The target is a DNA methylase from Bacteroidota, possibly a single domain of it.

Target sequence: MKEILTQINGIPIHKNFVENLPYNPKLKALLNEKRKAGILSEVIFWKQVRAKSFHHIDFDRQRIIGNYIVDFYVKKLGLIVEIDGWSHDLKKDYDELRQKYLESLGLKIFRVTDFDVKNNLSVVMKDLENFVVENYGC

Starting binder: MKLTKEQKRAALARAIEENPSLATDYSQSELVAAVEKITGVTDLDPDEVQDAHYDVLDYIAEQRKAQQ

Here is the predicted structure of the unmutated complex.
């Protein structure tokens, strides 16, 4: 827990790796369909983080972890970013199981709504900064 | 110049032989860099590279089952 990844607002951010993440090959076709759909809020968020443009942090988009496809993943932090749609509240039991599973692997999850990404993006990005500082700041 | 999917798979299989951690502990940018290093081709699509990488992981898993 000593290696520094970057700084956010002058605060050093330490690395946190989660090794040997599981992978379900049955999800490959679904992943390809999600990529073709071009969900707007995911595109908007990706433009903010692609090419290490968010504090020099390397984001992957759409990664298979176990039986789930996560919207964004940061390997060097073990951090998932999830953009939740309006119907998310209607699937509460599924979302709790998904979150418990991912957290049981040692991953942390930052959640934002589709609405906020589309309408309050600067607040979303500030909230992400605060989340990273709180959980990985030295 | 574009790589075929088979060429991406071959490069990724070679990269994993040289650095086995790429089979389990990778990022999209690391996979792209590995393919660029082996092939000399730049401007690769990270999603296409990751898709090829998943195919390589499936192949490795099948080979290990056959050895049991």
């Amino acid at each position: 827990m000593k290696e520094i990844l970057t700084q956010i607002n002058g605060i050093p951010i330490h690395k946190n790796f989660v090794e040997n993440l599981p992978y379900n090959p049955k999800l490959k076709a679904l992943l390809n369909e999600k990529r073709k759909a071009g969900i707007l809020s995911e595109v908007i968020f990706w433009k903010q983080v692609r090419a290490k443009s968010f504090h020099h942090i390397d984001f992957d988009r759409q990664r298979i972890i176990g039986n789930y496809i996560v919207d964004f993943y940061v390997k060097k932090l073990g951090l998932i970013v999830e953009i939740d749609g309006w119907s998310h509240d209607l699937k509460k039991d599924y979302d709790e199981l998904r979150q418990k599973y991912l957290e049981s692997l040692g991953l942390k999850i930052f959640r934002v709504t589709d609405f906020d990404v589309k309408n309050n993006l600067s607040v979303v990005m500030k909230d992400l900064e605060n989340f990273v500082v709180e959980n990985y700041g030295c | 110049m574009k790589l075929t999917k088979e060429q991406k798979r071959a490069a990724l299989a070679r990269a994993i032989e040289e650095n086995p951690s790429l089979a389990t502990d990778y990022s999209q940018s690391e996979l792209v860099a590995a393919v660029e290093k082996i092939t000399g081709v730049t401007d690769l699509d990270p999603d296409e590279v990751q898709d090829a990488h998943y195919d390589v992981l499936d192949y490795i898993a099948e080979q290990r089952k056959a050895q049991q």

The structures and binding effects described here, however plausible, are computed predictions and have not been measured.

Swapped into the starting binder, our first baseline, R14K+D25Q does not appreciably alter predicted binding. Binder position 14 makes no lasting contact with either side chain. In the binder's loop, D25 rests against target E19 and hydrogen-bonds to target N20 and K75, whereas Q25 lies against target F17 and K75 without those bonds. Binder Y26 gains a hydrogen bond to target R63, so gains and losses may cancel. The baseline stays.

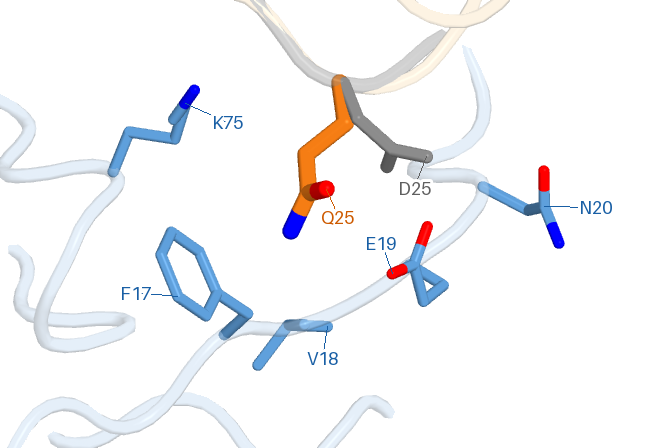
D25Q beside target F17, E19, N20 and K75, with the old side chain gray, the new one orange and target residues blue. Each close-up shows one of several predicted models, with close polar atoms joined by dashes; a bond that most other predictions lack is treated as absent in the text.

One would expect the V32I candidate to bind about as tightly as the baseline. Neither valine nor isoleucine at this position in the binder's third helix steadily touches the target, which may be why the extra carbon goes unnoticed. The candidate is set aside.

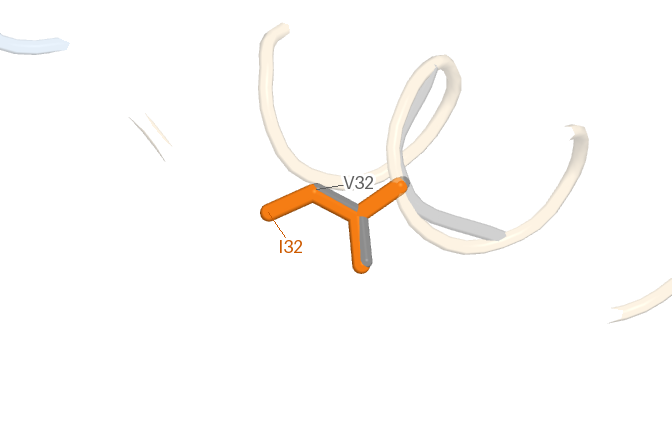
V32I, with no target residue near enough to draw.

Relative to the baseline, K8L+Q50S makes a better predicted binder. Binder position 8, in the first helix, stays out of the interface. In the fourth helix, the shorter S50 hydrogen-bonds to target R35 as glutamine does. Next door, binder D51 gains a hydrogen bond to target N32, while binder E30 stops leaning on target K75 but keeps their salt bridge. A smaller side chain may let the helix settle more favorably, though neither replacement can be credited alone. Both enter the baseline.

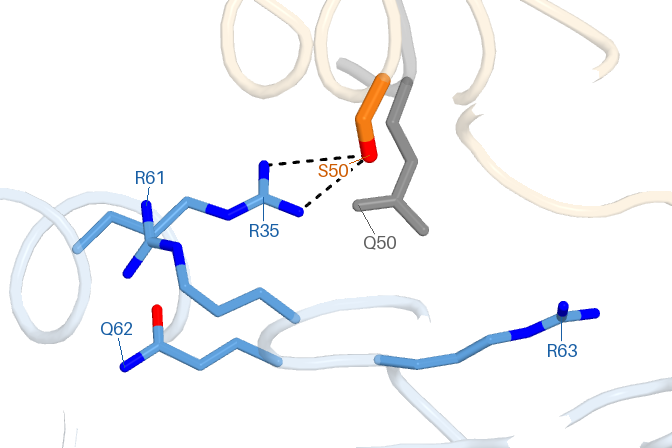
Q50S with target R35, R61, Q62 and R63.

The R9K+Q28Y+V32I candidate is expected to show stronger binding than the baseline. Only binder position 28, in the third helix, meets the target. Tyrosine keeps glutamine's backbone hydrogen bond and packing with target D60, adds packing against target R63, and hydrogen-bonds to the target backbone at Q62 instead of R61. An aromatic ring is a good partner for arginine and plausibly explains the gain, but an indirect contribution from R9K or V32I remains possible. All three are carried forward.

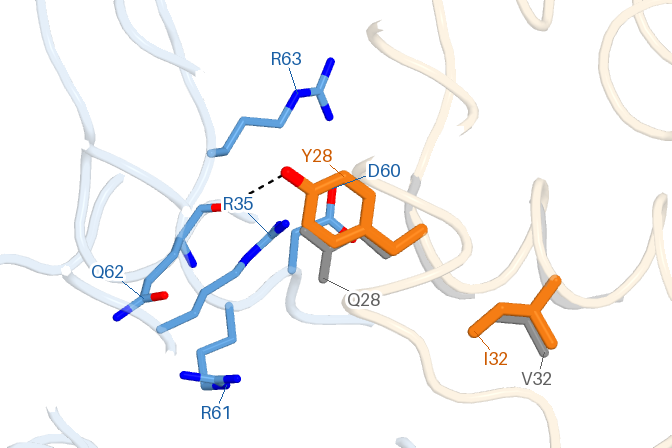
Q28Y+V32I with target D60, R61, Q62 and R63.

Introduced into the baseline, E30Y+D47E severely impairs modelled binding. Binder Y30, in the third helix, trades glutamate's salt bridge with target K75 for contact with target K76. In the fourth helix, binder E47 still touches target R35 but loses aspartate's salt bridges to target R35 and R61, along with its backbone hydrogen bond. Keeping the charge, it seems, does not preserve a salt bridge when the reach changes. Binder D25 now pairs with target K75 but also sits near the like charge of target E19. Neither replacement is kept.

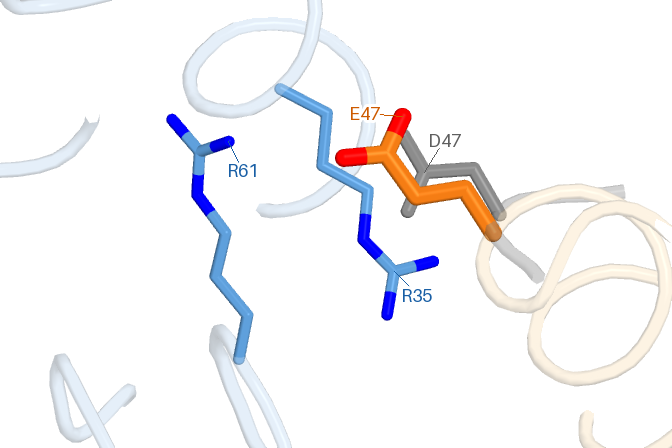
D47E with target R35 and R61.

One would expect D25W+Y28L to bind more weakly than the baseline. Binder W25 spreads over target F17, E19 and K75, and its neighbors gain hydrogen bonds. Binder L28, however, retains only the backbone bond to target D60, giving up tyrosine's packing and its bond to target Q62. That loss may outweigh anything tryptophan offers, although the pair does not separate their effects. The baseline holds.

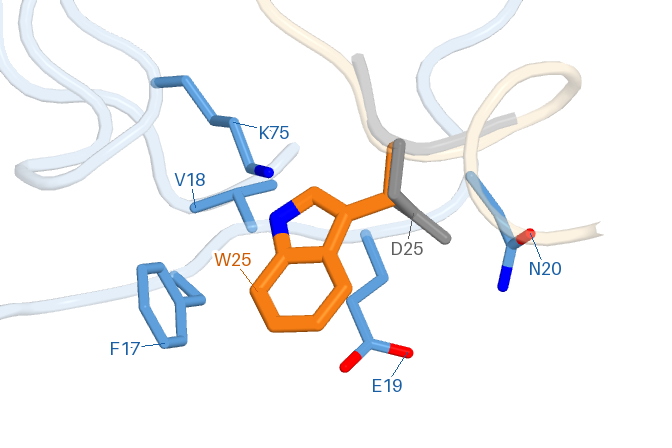
D25W with target F17, E19, N20 and K75.

Compared with the baseline, D25N+Y26T+Y28L makes a far poorer predicted binder. The candidate cannot be placed reliably on the target, so its contacts are unknown. It removes both binder tyrosines that lie against target R63, a likely source of trouble, and is discarded.

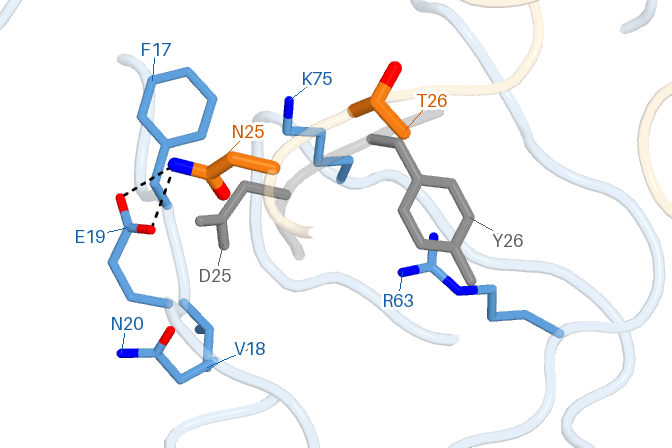
D25N+Y26T with target E19, N20, R63 and K75.

The D25N+Y26T+P46A candidate is predicted to show much weaker binding than the baseline. Binder N25 still engages target E19 and K75, and binder position 46 has no lasting contact before or after. Binder T26 keeps the backbone hydrogen bond to target R63 but loses the ring's packing there. This points toward Y26 as important, though losing proline could also affect the binder's fourth helix. Nothing is carried forward.

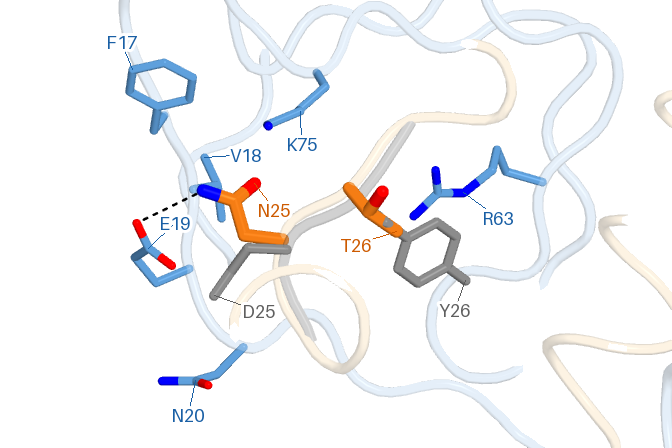
D25N+Y26T near target F17, E19, R63 and K75.

Swapped into the baseline, D25L boosts predicted binding. Leucine gives up aspartate's hydrogen bonds and nestles against target F17, E19 and K75. Binder T24 now touches target N20 and forms a backbone-to-backbone hydrogen bond with it, while binder Y26 adds a hydrogen bond to target R63. A nonpolar side chain probably suits the phenylalanine ring and the carbon stems of glutamate and lysine, and it removes a negative charge near target E19. Glutamine also removes that charge without a gain in R14K+D25Q, suggesting that neutrality alone is insufficient. D25L joins the baseline.

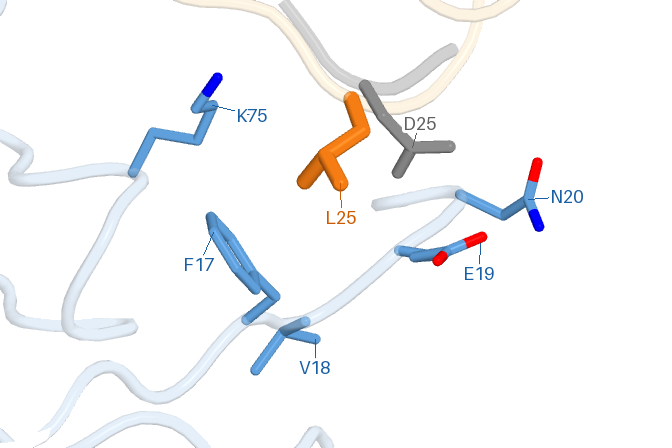
D25L with target F17, E19, N20 and K75.

One would expect L25N+S27D to hold the target less tightly than this baseline. Binder N25 loses leucine's packing and makes just a backbone hydrogen bond to target K75. Further along the loop, binder S27 hydrogen-bonds to target D58, whereas D27 brings a negative charge close to target D58 and D60. New contacts, including its salt bridge to target K76, apparently fail to compensate. The candidate is dropped.

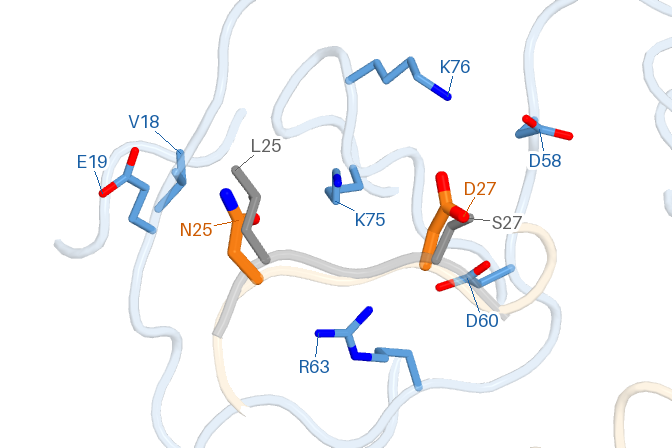
L25N+S27D with target E19, D58, D60, K75 and K76.

Relative to the baseline, S27D+Y54L yields a much poorer binder in the prediction, and no dependable bound arrangement emerges. In the baseline, binder Y54 reaches from the fourth helix to target Y23, K28, L31 and I64, and hydrogen-bonds to the backbone of the last. Leucine lacks both ring and hydroxyl, which could compound charge repulsion at binder position 27. The baseline is unchanged.

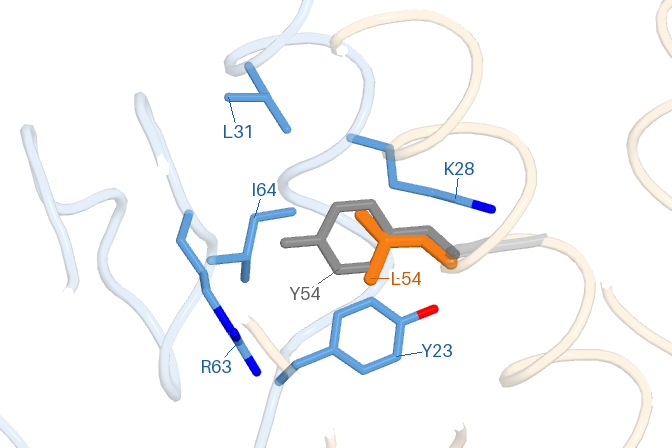
Y54L laid onto the earlier design's pose, with target Y23, K28, L31 and I64.

The S27E+D47E+S50T candidate is expected to show far weaker binding than the baseline. Its placement is uncertain, so only the old contacts offer clues. Binder E27 would put an acid near target D58, binder E47 could misalign the salt bridges to target R35 and R61, and binder T50 adds a branch beside target R35. Their shares cannot be separated, and none is adopted.

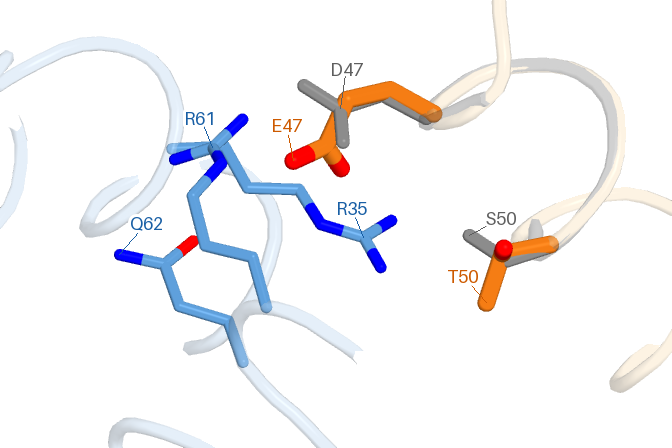
D47E+S50T laid onto the earlier design's pose, with target R35, R61 and Q62.

Placed in the baseline, D47A impairs computed binding. Alanine preserves the backbone hydrogen bond and packing with target R35 but cannot form the salt bridges to target R35 and R61. Further along the helix, binder Y54 and L57 lose contacts with target Y23. This single replacement suggests that aspartate's charge helps seat the whole helix, and D47 stays.

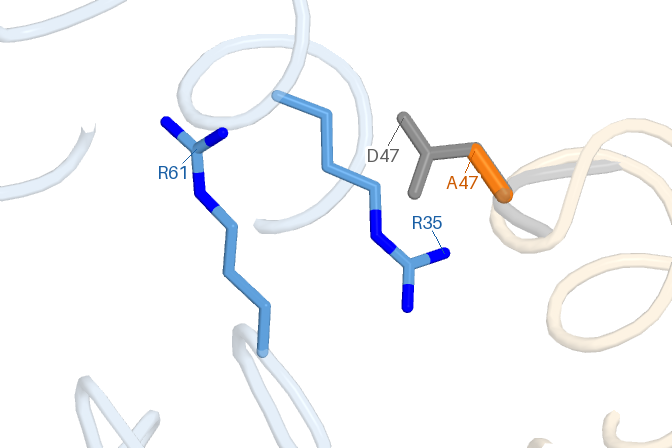
D47A with target R35 and R61.

One would expect Y26A to bind far more weakly than the baseline. Alanine keeps the backbone hydrogen bond to target R63 but loses the side chain's bond and packing. The neighbors change too: binder T24 lets go of target N20, and binder L25 leaves target F17 and touches target R63. Although binder Y28 gains hydrogen bonds, the ring at 26 appears necessary to keep this loop in position. Y26 is retained.

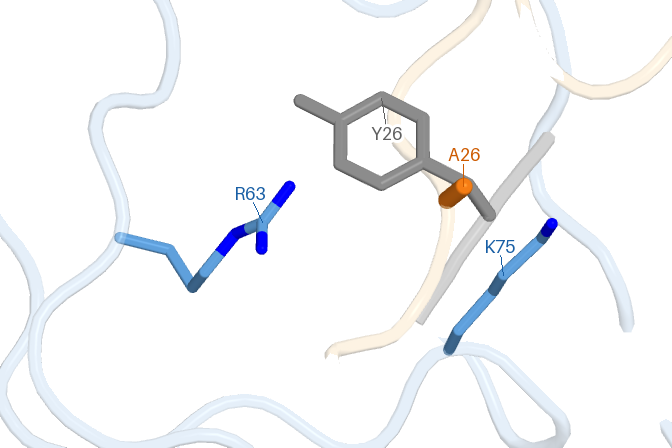
Y26A with target R63 and K75.

Against the baseline, E30I makes a far poorer predicted binder, with no trustworthy placement on the target. Isoleucine cannot reproduce glutamate's salt bridge to target K75, and its branched side chain is also less comfortable in a helix. The lost charge pair is a plausible cause, consistent with the candidate containing E30Y. E30 remains.

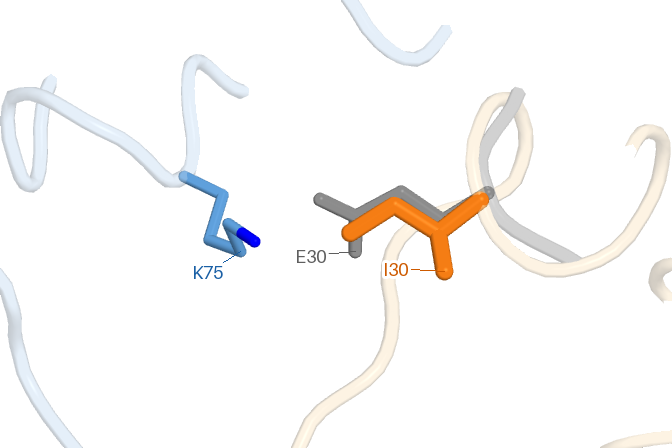
E30I laid onto the earlier design's pose, with target K75.

The Y26E candidate is predicted to show much weaker binding than the baseline. Glutamate might seem a natural partner for target R63, yet no reliable complex results. Together with Y26A, this suggests that the site depends on tyrosine's broad ring and that an opposite charge is no substitute. The replacement is rejected.

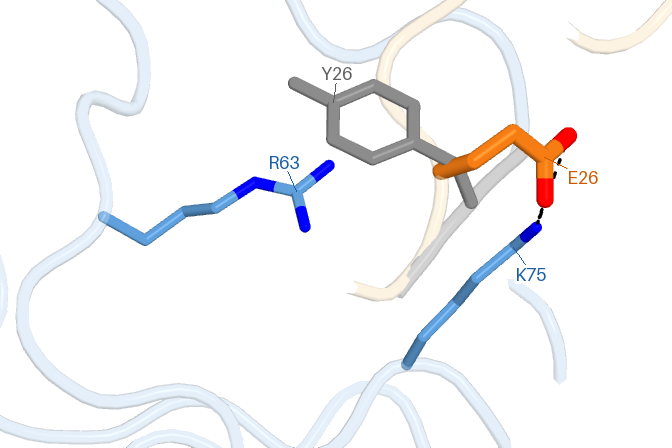
Y26E with target R63 and K75.

Swapped into the baseline, L25F+Y26D+D51E sharply impairs predicted binding and leaves the new contacts unresolved. In the baseline, binder L25 is already well packed and binder D51 only grazes target N32 and R35. Removing binder Y26 from target R63 is the likeliest cause, given the single replacements there, though the other changes may contribute. The baseline stands.

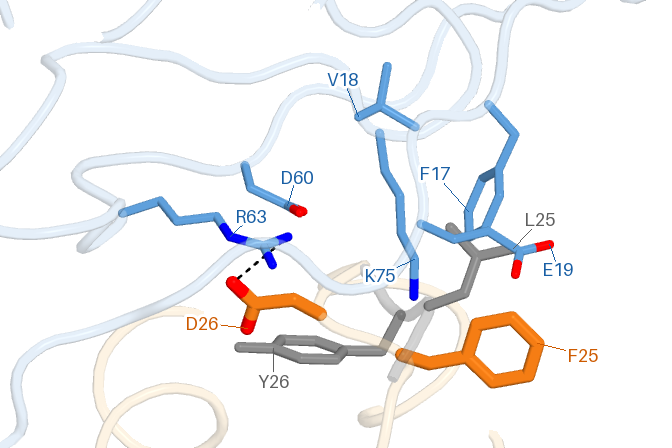
L25F+Y26D with target F17, E19, D60, R63 and K75.

The best design overall carries K8L+R9K+D25L+Q28Y+V32I+Q50S. It is predicted to bind far better than the starting binder, through a confidently modelled interface.

Final binder: MKLTKEQLKAALARAIEENPSLATLYSYSELIAAVEKITGVTDLDPDEVSDAHYDVLDYIAEQRKAQQ

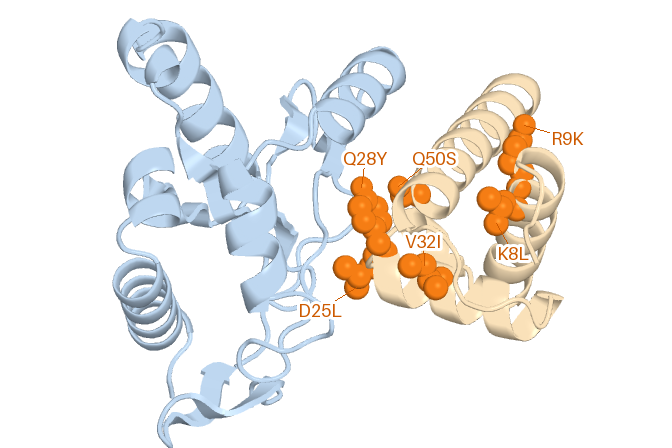
The whole final complex, with the target pale blue, the binder pale orange and side chains that differ from the start as orange spheres.

For this target, the predictions favor a binder that combines close packing with precisely placed acids. In the binder's loop, they favor nonpolar leucine at 25 against target F17, E19 and K75, and tyrosine at 26 against target R63. Tyrosine at binder position 28 also meets that arginine, although its support comes from combined replacements. Small, neutral hydrogen-bonding side chains, binder S27 and the untested S29, face target D58, while binder E30 supplies an acid for target K75.

Along the binder's fourth helix, the predictions favor aspartate at 47 for target R35 and R61. Combined replacements also support serine at 50 and tyrosine at 54, the latter lying among target Y23, K28, L31 and I64. Binder D55, L57 and D58 complete the contacts with target Y23 and K28, but no candidate varies them. The predictions argue against removing the interface tyrosines, stripping the charge from binder positions 30 or 47 and, less certainly, lengthening the acid at 47 or placing one at 27, beside the target's own D58 and D60.